The target is a GyrI-like domain-containing protein from Nocardia.

Target sequence: MSEPDVVIKSVPAVRVAESSSWAVGFESQAISPVIGPLFSELSDRLEKAGIAIAGPALAWYDRRDDGTVGVHACVPVAVEPAAAPDFSIVELPPLAQVASTVYRGNVNGIGAAWQALTRWVADNGFSTGAPCREVTLEWTPDPNGWVTELQQPLVPK

Starting nanobody, numbered sequentially along its chain: QVQLQESGGGLVQAGGSLRLSCAASGSTLLIQAMDWDRQAPGKQRELVATITSSGRIIYADSVKGRFTISRDNAKNTVYLQMNSLKPEDTAVYYCNAGRKTPRSPPTEYWGQGTQVTVSS

Structure prediction before any mutation:
């Protein structure tokens, strides 16, 4: 198994339109049926309201004590919350240190990519505290051309 | 909720040129790639060219050097400039647009197609 190419970087705060639900687990079979409708509804509502997107769609995930996973579909926007009262417009916090890797390929391989990133974080002496993020950077008709950024926030010192 | 409208097909002599257009309208947020596919009678549909939102371009080997894909982001329109046309290029040409968000299945939208016929 090849080592992931990991970059440690900061991530600025980002304002997003957000829609959230929960899934029974972190595997794609559990997440996909939940997050797909969230993005579809969010995209339709944003277009109907004439709200421009300000960046690539992203998701963040948190694990809950009952074993479920919070699933948060996010589309970056520039509008202020008061201008879009029917949306949950939130600011995702800045992250001082993020272990970042780019996964290229079909989504069915993303679990192994997360495992590799998690191992890298532990092997390099870091701790984690904030929920992870996934950013879909590129899509093509060939799934081997898909590009996803995996972001694991590191505990600040 | 995305509509794709192709235009520019027609009949042309071998060695000639055509320019196809595909205009996207409707819910065009989050579209990450637009492409041209073609289908000749009795054959499977094949990818001709892709242009992504990042500007990456991919061509099928059979059209490299002869076809050029481009995009006008202001008009949500992609173009396929087809030069040095051959009878083998005869097909219905389809525009495709797609998006993928984290962990979700991809969504694809297709136009109705435009006929390109290259006579020898």
């Amino acid at each position: 198994m090849s080592e992931p190419d990991v970059v440690i970087k900061s991530v600025p705060a980002v304002r997003v339109a957000e829609s959230s639900s929960w899934a029974v687990g972190f595997e794609s079979q559990a997440i996909s049926p939940v997050i797909g409708p969230l993005f579809s509804e969010l995209s339709d509502r944003l277009e109907k309201a004439g709200i421009a997107i300000a960046g690539p769609a992203l998701a963040w995930y948190d694990r809950r004590d009952d074993g479920t996973v919070g699933v948060h579909a996010c589309v970056p926007v520039a509008v202020e919350p008061a201008a879009a009262p029917d949306f949950s417009i939130v600011e995702l916090p800045p992250l001082a240190q993020v272990a970042s890797t780019v996964y290229r390929g079909n989504v069915n391989g993303i679990g192994a990519a997360w495992q590799a990133l998690t191992r890298w974080v532990a092997d390099n002496g870091f701790s984690t505290g904030a929920p992870c993020r996934e950013v879909t950077l590129e899509w093509t008709p060939d799934p081997n051309g898909w590009v996803t950024e995996l972001q694991q926030p590191l505990v600040p010192k | 909720q995305v509509q794709l409208q192709e235009s520019g097909g027609g009949l042309v002599q071998a060695g000639g040129s055509l320019r196809l257009s595909c205009a996207a309208s409707g819910s065009t947020l989050l579209i990450q790639a637009m492409d041209w596919d073609r289908q000749a009678p009795g054959k499977q549909r094949e990818l001709v060219a892709t242009i992504t939102s990042s500007g990456r371009i991919i061509y099928a080997d059979s059209v490299k050097g002869r076809f050029t894909i481009s995009r006008d982001n202001a008009k949500n329109t992609v173009y396929l400039q087809m030069n040095s046309l051959k009878p083998e290029d005869t097909a219905v040409y389809y525009c495709n647009a797609g998006r993928k968000t984290p962990r979700s299945p991809p969504t694809e939208y297709w136009g109705q197609g435009t006929q390109v016929t290259v006579s020898s």

All structures and binding effects described here are computed predictions, not measurements.

How does binding shift, if at all, with Ile31Val, a change at a CDR1 residue that has no lasting contact with the target?

Prediction: It shifts sharply downward. The mutant cannot be placed reliably on the target, and the contacts do not explain why one methyl group matters so much. The starting nanobody remains the parent sequence.

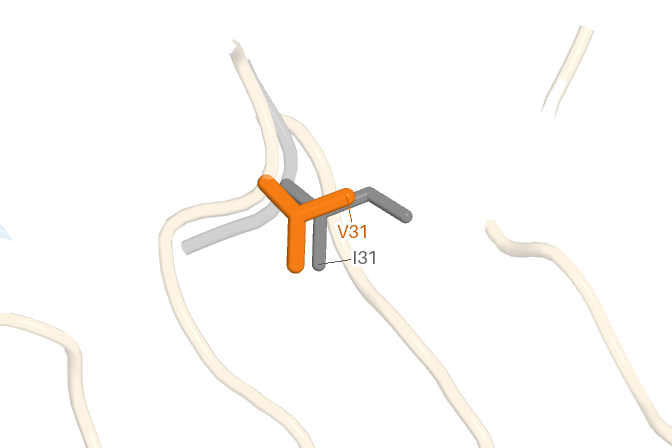
Close-up of Ile31Val, with the old side chain gray and the new one orange; target residues, blue elsewhere, are too distant to appear. Throughout, dashed lines are the polar contacts of just the one model drawn; only those that persist from model to model count as bonds in the text.

Is binding gained or reduced with Gly98Trp, where the CDR3 glycine only grazes target Trp139?

Prediction: Reduced, so the change is dropped. The new indole rests against Trp139, but binder Glu108 loses its contact with that residue, perhaps crowded out by the bulky ring.

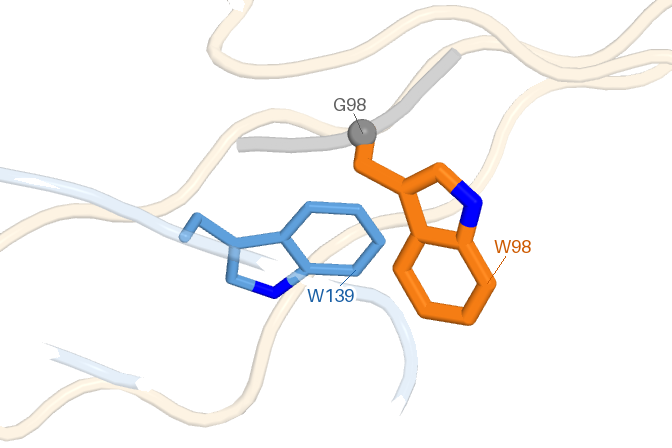
Gly98Trp beside target Trp139.

Compared with the parent sequence, does Thr28His+Gly98His improve binding? In CDR1, Thr28 hydrogen-bonds through its backbone to target Glu47, while Gly98 skims target Trp139.

Prediction: Yes, binding improves, and this mutant becomes the parent sequence. His28 keeps the backbone bond, and His98 lies against Trp139. Binder Thr50 and Ile58 reach target Pro141, although Thr52 lets go of target Glu138. A modest ring may suit position 98, but this mutant alone cannot separate the two changes.

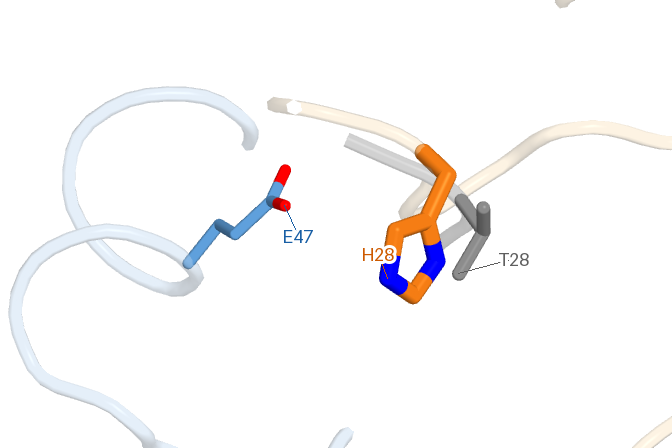
Thr28His beside target Glu47.

Would Thr101Val hurt binding, given that this CDR3 threonine leans on target Phe39?

Prediction: Yes, it is expected to hurt, and threonine stays. Valine, with a methyl in place of the hydroxyl, still meets Phe39. The cost may lie elsewhere, as binder Thr50 leaves target Pro141 and binder Pro106 leaves target Trp139.

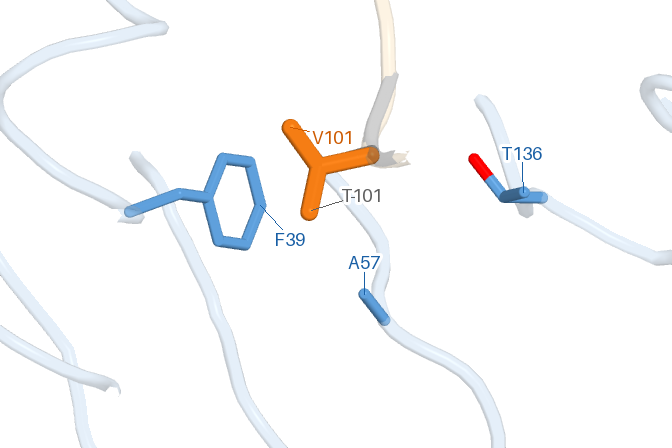
Thr101Val with target Phe39, Ala57 and Thr136.

His98Gly removes the ring lying against target Trp139: gain, loss or wash?

Prediction: A large loss, so His98 is kept. Glycine hardly reaches Trp139, and binder Thr50 and Ile58 both lose target Pro141. Because His28 is still present, this mutant isolates the value of His98. Its ring probably fills a space that glycine leaves empty and tryptophan overfills.

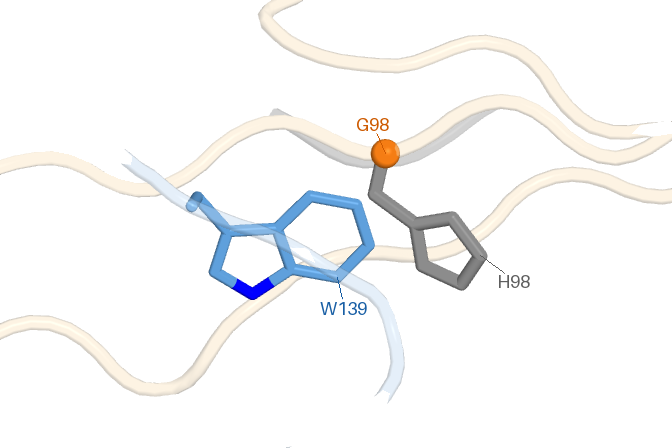
His98Gly beside target Trp139.

Will Ser53Arg+Lys100Pro+Thr101Val let the binder engage more strongly? Ser53 in CDR2 has no regular partner, Lys100 lies along target Trp139 and Trp146, and Thr101 touches target Phe39.

Prediction: Yes, more strongly, and all three changes carry forward. Arg53 hydrogen-bonds to the backbone of target Leu137, and Pro100 sits against target Thr136 and Trp139. Val101 touches target Phe39 and Ala57, and its backbone bonds to Thr136. Binder Thr52 also regains its bond to target Glu138. Since Val101 is unfavorable alone, its companions seem to matter, with proline possibly stiffening the loop in a useful shape.

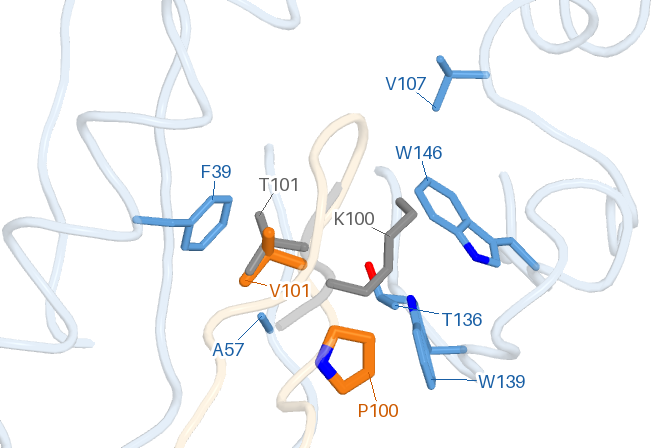
Lys100Pro+Thr101Val among target Phe39, Ala57, Thr136, Trp139 and Trp146.

Which way does binding shift with Ile31Val+Arg56Lys+Pro102Ala? Binder Ile31 has no stable contact, Arg56 sits near the like-charged target Arg104, and Pro102 nestles against target Phe39, Ala57, Leu58 and Ala59.

Prediction: Steeply downward, and the parent sequence stands. Val31 remains unengaged, Lys56 just brushes target Glu138, and Ala102 retains only Phe39. Binder Arg99 gains salt bridges to target Asp44 and Glu47 but loses its hydrogen bond to target Ser43. New salt bridges evidently do not guarantee a better design, and no single change can be blamed.

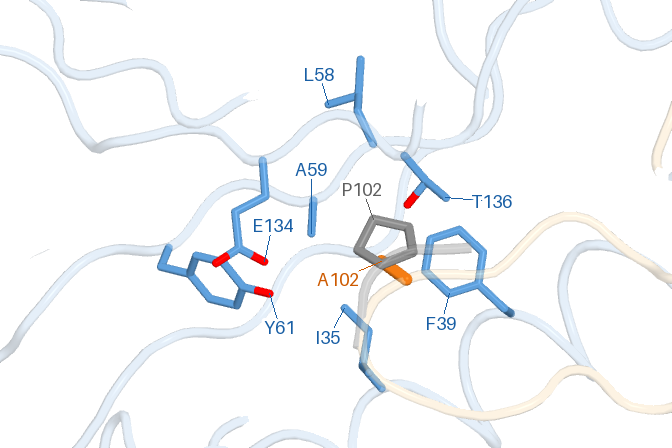
Pro102Ala with target Phe39, Leu58, Ala59 and Thr136.

Is binding gained or reduced when Ile58Val shortens a CDR2 side chain that lightly touches target Pro141?

Prediction: Reduced, and isoleucine is retained. Valine makes no persistent contact, which suggests that the extra reach of isoleucine is useful here.

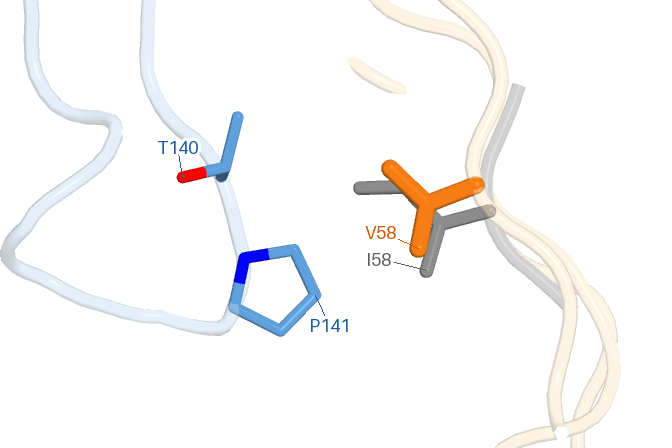
Ile58Val near target Thr140 and Pro141.

Does Ile31Val+Gln32Val+Arg56Lys improve on the parent sequence? Neither CDR1 residue holds a contact at this stage, and binder Arg56 is still close to target Arg104.

Prediction: No, binding declines greatly, and the changes are discarded. No dependable bound arrangement emerges, so there are no new contacts to explain the decline.

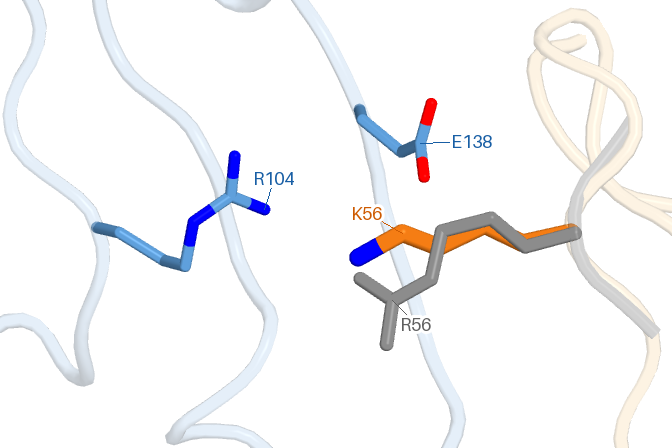
Arg56Lys overlaid on the parent sequence's pose, with target Arg104 and Glu138.

Would Ile31Val+Pro102Ala+Thr107Ile weaken the binder's hold? Its Ile31 is unengaged, Pro102 touches target Phe39 and Ala57 through Ala59, and Thr107 in CDR3 only grazes target Ser43.

Prediction: No, it should help, and this becomes the parent sequence. Val31 still has no partner. Ala102 keeps Phe39 and forms a backbone hydrogen bond to target Thr136, plausibly using the amide hydrogen that proline lacks. Ile107 settles against Phe39 and Ser43. Binder Arg103 gains a bond to target Tyr61, while Tyr109 loses target Ser43 and Glu47.

The same Val31 and Ala102 fare badly alongside Lys56 and Thr107. The difference therefore points to the more hydrophobic Ile107, to keeping Arg56, or to both.

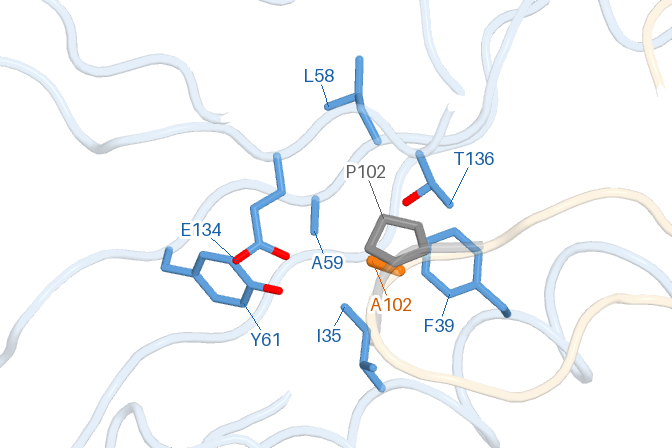
Pro102Ala with target Phe39, Ala59, Tyr61 and Thr136.

Is Thr50Val+Arg53Val+Ala102Lys a gain, a loss or a wash? Thr50 touches target Pro141, Arg53 bonds to the backbone of target Leu137, and Ala102 engages target Phe39 and Thr136.

Prediction: A heavy loss, with no convincing complex, so nothing is kept. Valine cannot make arginine's side-chain hydrogen bond, and a long, charged lysine may fit poorly beside Phe39, but the individual effects are unresolved.

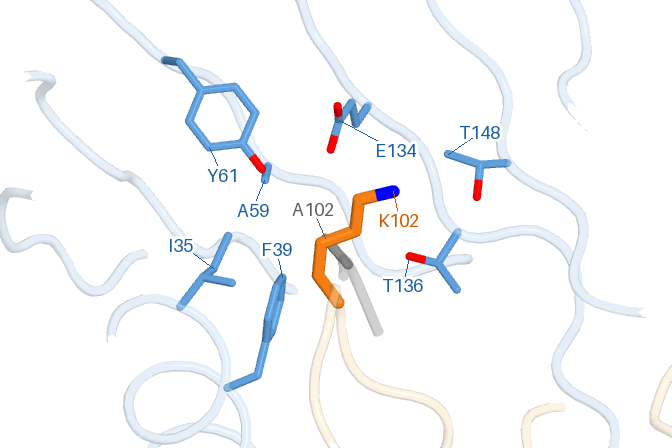
Ala102Lys among target Ile35, Phe39, Tyr61, Glu134 and Thr136.

Will the binder engage more strongly with Arg53Ser+His98Gly+Arg99Glu? Arg53 bonds to target Leu137, His98 rests on target Trp139, and Arg99 bonds to target Ser43 while lying against target Ile53.

Prediction: No, far less strongly, and the parent sequence is unchanged. The mutant finds no reliable position on the target. Removing His98 is already costly by itself, and a glutamate at 99 might also be repelled by target Asp44 and Glu47.

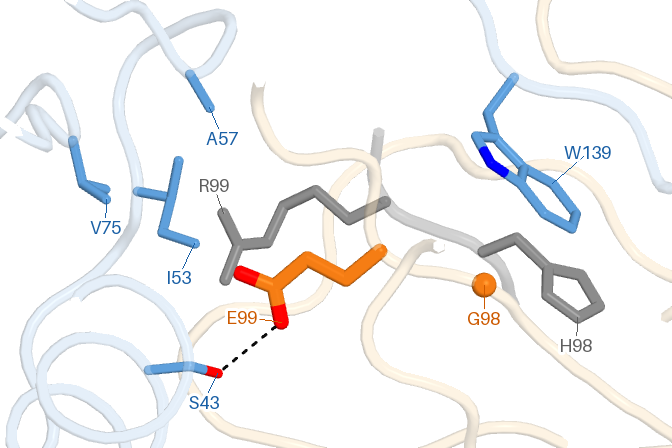
His98Gly+Arg99Glu with target Ser43, Ile53 and Trp139.

How does binding shift, if at all, with Ile57Thr, at a CDR2 position that has no consistent target contact?

Prediction: It shifts upward, and the change is adopted. Thr57 also stays out of contact, yet binder Val31 now meets target Gly55, and Tyr109 touches and hydrogen-bonds to target Glu47. The effect appears indirect, perhaps through a small adjustment in how the nanobody sits.

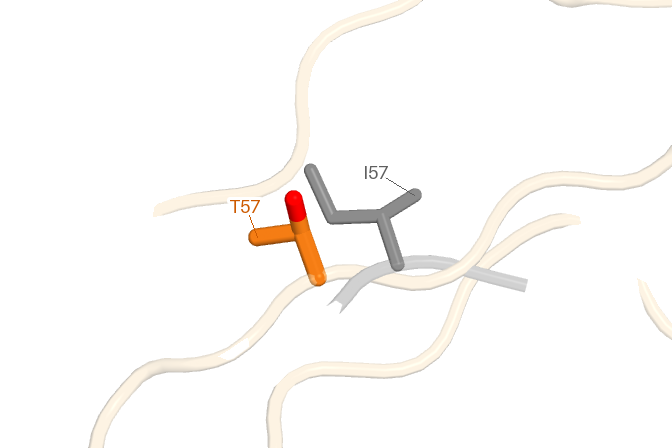
Ile57Thr, with no target residue near enough to draw.

Would Arg103Tyr+Ile107Leu hurt binding? Binder Arg103 forms a salt bridge with target Glu134, hydrogen-bonds with target Phe26, Ser28, Ser32 and Tyr61, and lies against target Ile31 and Ile110. Binder Ile107 touches target Phe39 and Ser43.

Prediction: Yes, severely, and both changes are rejected. The bound geometry becomes uncertain. Tyrosine lacks arginine's charge and its spread of hydrogen-bond donors, a likely cause, although leucine's different branching may contribute.

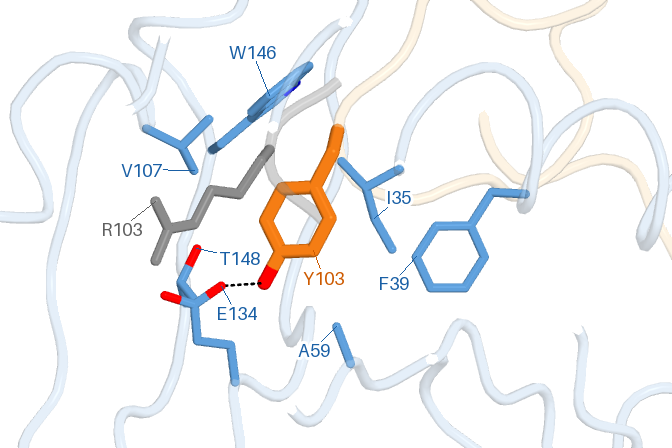
Arg103Tyr among target Ile35, Phe39, Val107, Glu134 and Trp146.

What about Thr52Tyr+Pro100Gln+Tyr109Arg: gain, loss or wash? Thr52 hydrogen-bonds to target Glu138, Pro100 contacts target Glu138 and Trp139, and Tyr109 both touches and bonds to target Glu47.

Prediction: A large loss, and the mutant is set aside. It yields no trustworthy complex. Extra bulk at 52 or a looser loop at 100 could be responsible, and putting a positive charge near Glu47 does not rescue it.

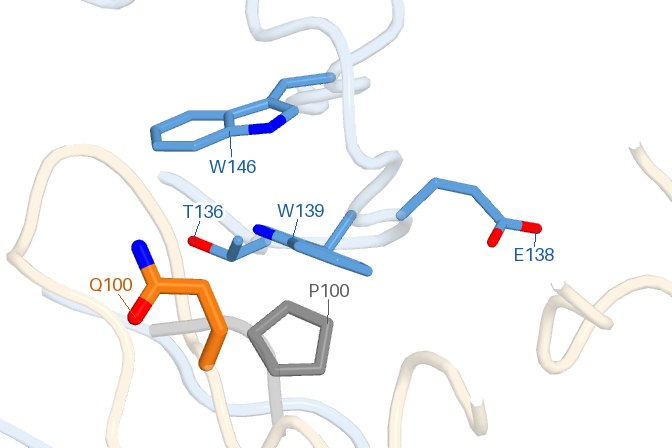
Pro100Gln overlaid on the parent sequence's pose, with target Thr136, Glu138, Trp139 and Trp146.

The best design overall is the one produced by Ile57Thr. It carries Thr28His+Ile31Val+Ser53Arg+Ile57Thr+Gly98His+Lys100Pro+Thr101Val+Pro102Ala+Thr107Ile and is predicted to bind far better than the starting nanobody, with a confidently modelled interface.

Final sequence: QVQLQESGGGLVQAGGSLRLSCAASGSHLLVQAMDWDRQAPGKQRELVATITRSGRTIYADSVKGRFTISRDNAKNTVYLQMNSLKPEDTAVYYCNAHRPVARSPPIEYWGQGTQVTVSS

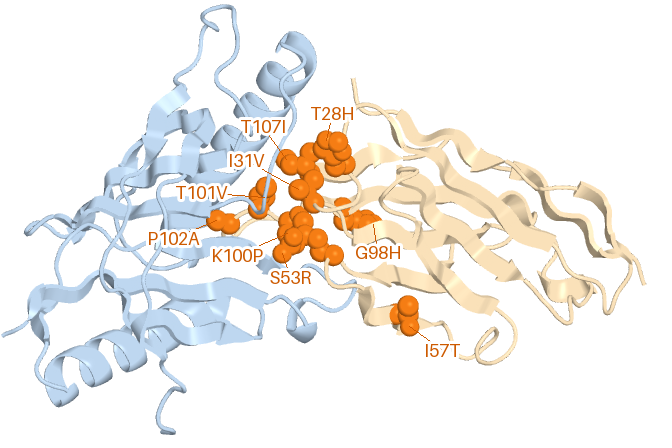
The whole final complex, with the target pale blue, the binder pale orange and side chains that differ from the start as orange spheres.

Against this target, the predictions favor an interface carried mainly by CDR3. Around target Trp139, they favor histidine at 98, with prolines at 100 and 106. Around target Phe39, they favor nonpolar Val101, Ala102 and Ile107, though these are supported only in combination with other changes. Arg103 supplies a positive charge and hydrogen bonds at target Glu134 and Tyr61, while Arg99 and Tyr109 bond to target Ser43 and Glu47.

In CDR2, the favored designs offer small hydroxyl side chains at 52 and 54 to target Glu138, and arginine at 53 to the backbone of target Leu137. They also have threonine at 57 and keep isoleucine at 58, within reach of target Thr140 and Pro141.

The predictions disfavor glycine or tryptophan at 98, a shorter side chain at 58, and the combinations that replace Arg56, Arg99 or Arg103, put lysine at 102, or put tyrosine at 52. They also caution against judging a change in only one setting, since Ile31Val and Thr101Val each lose alone yet both belong to the best design.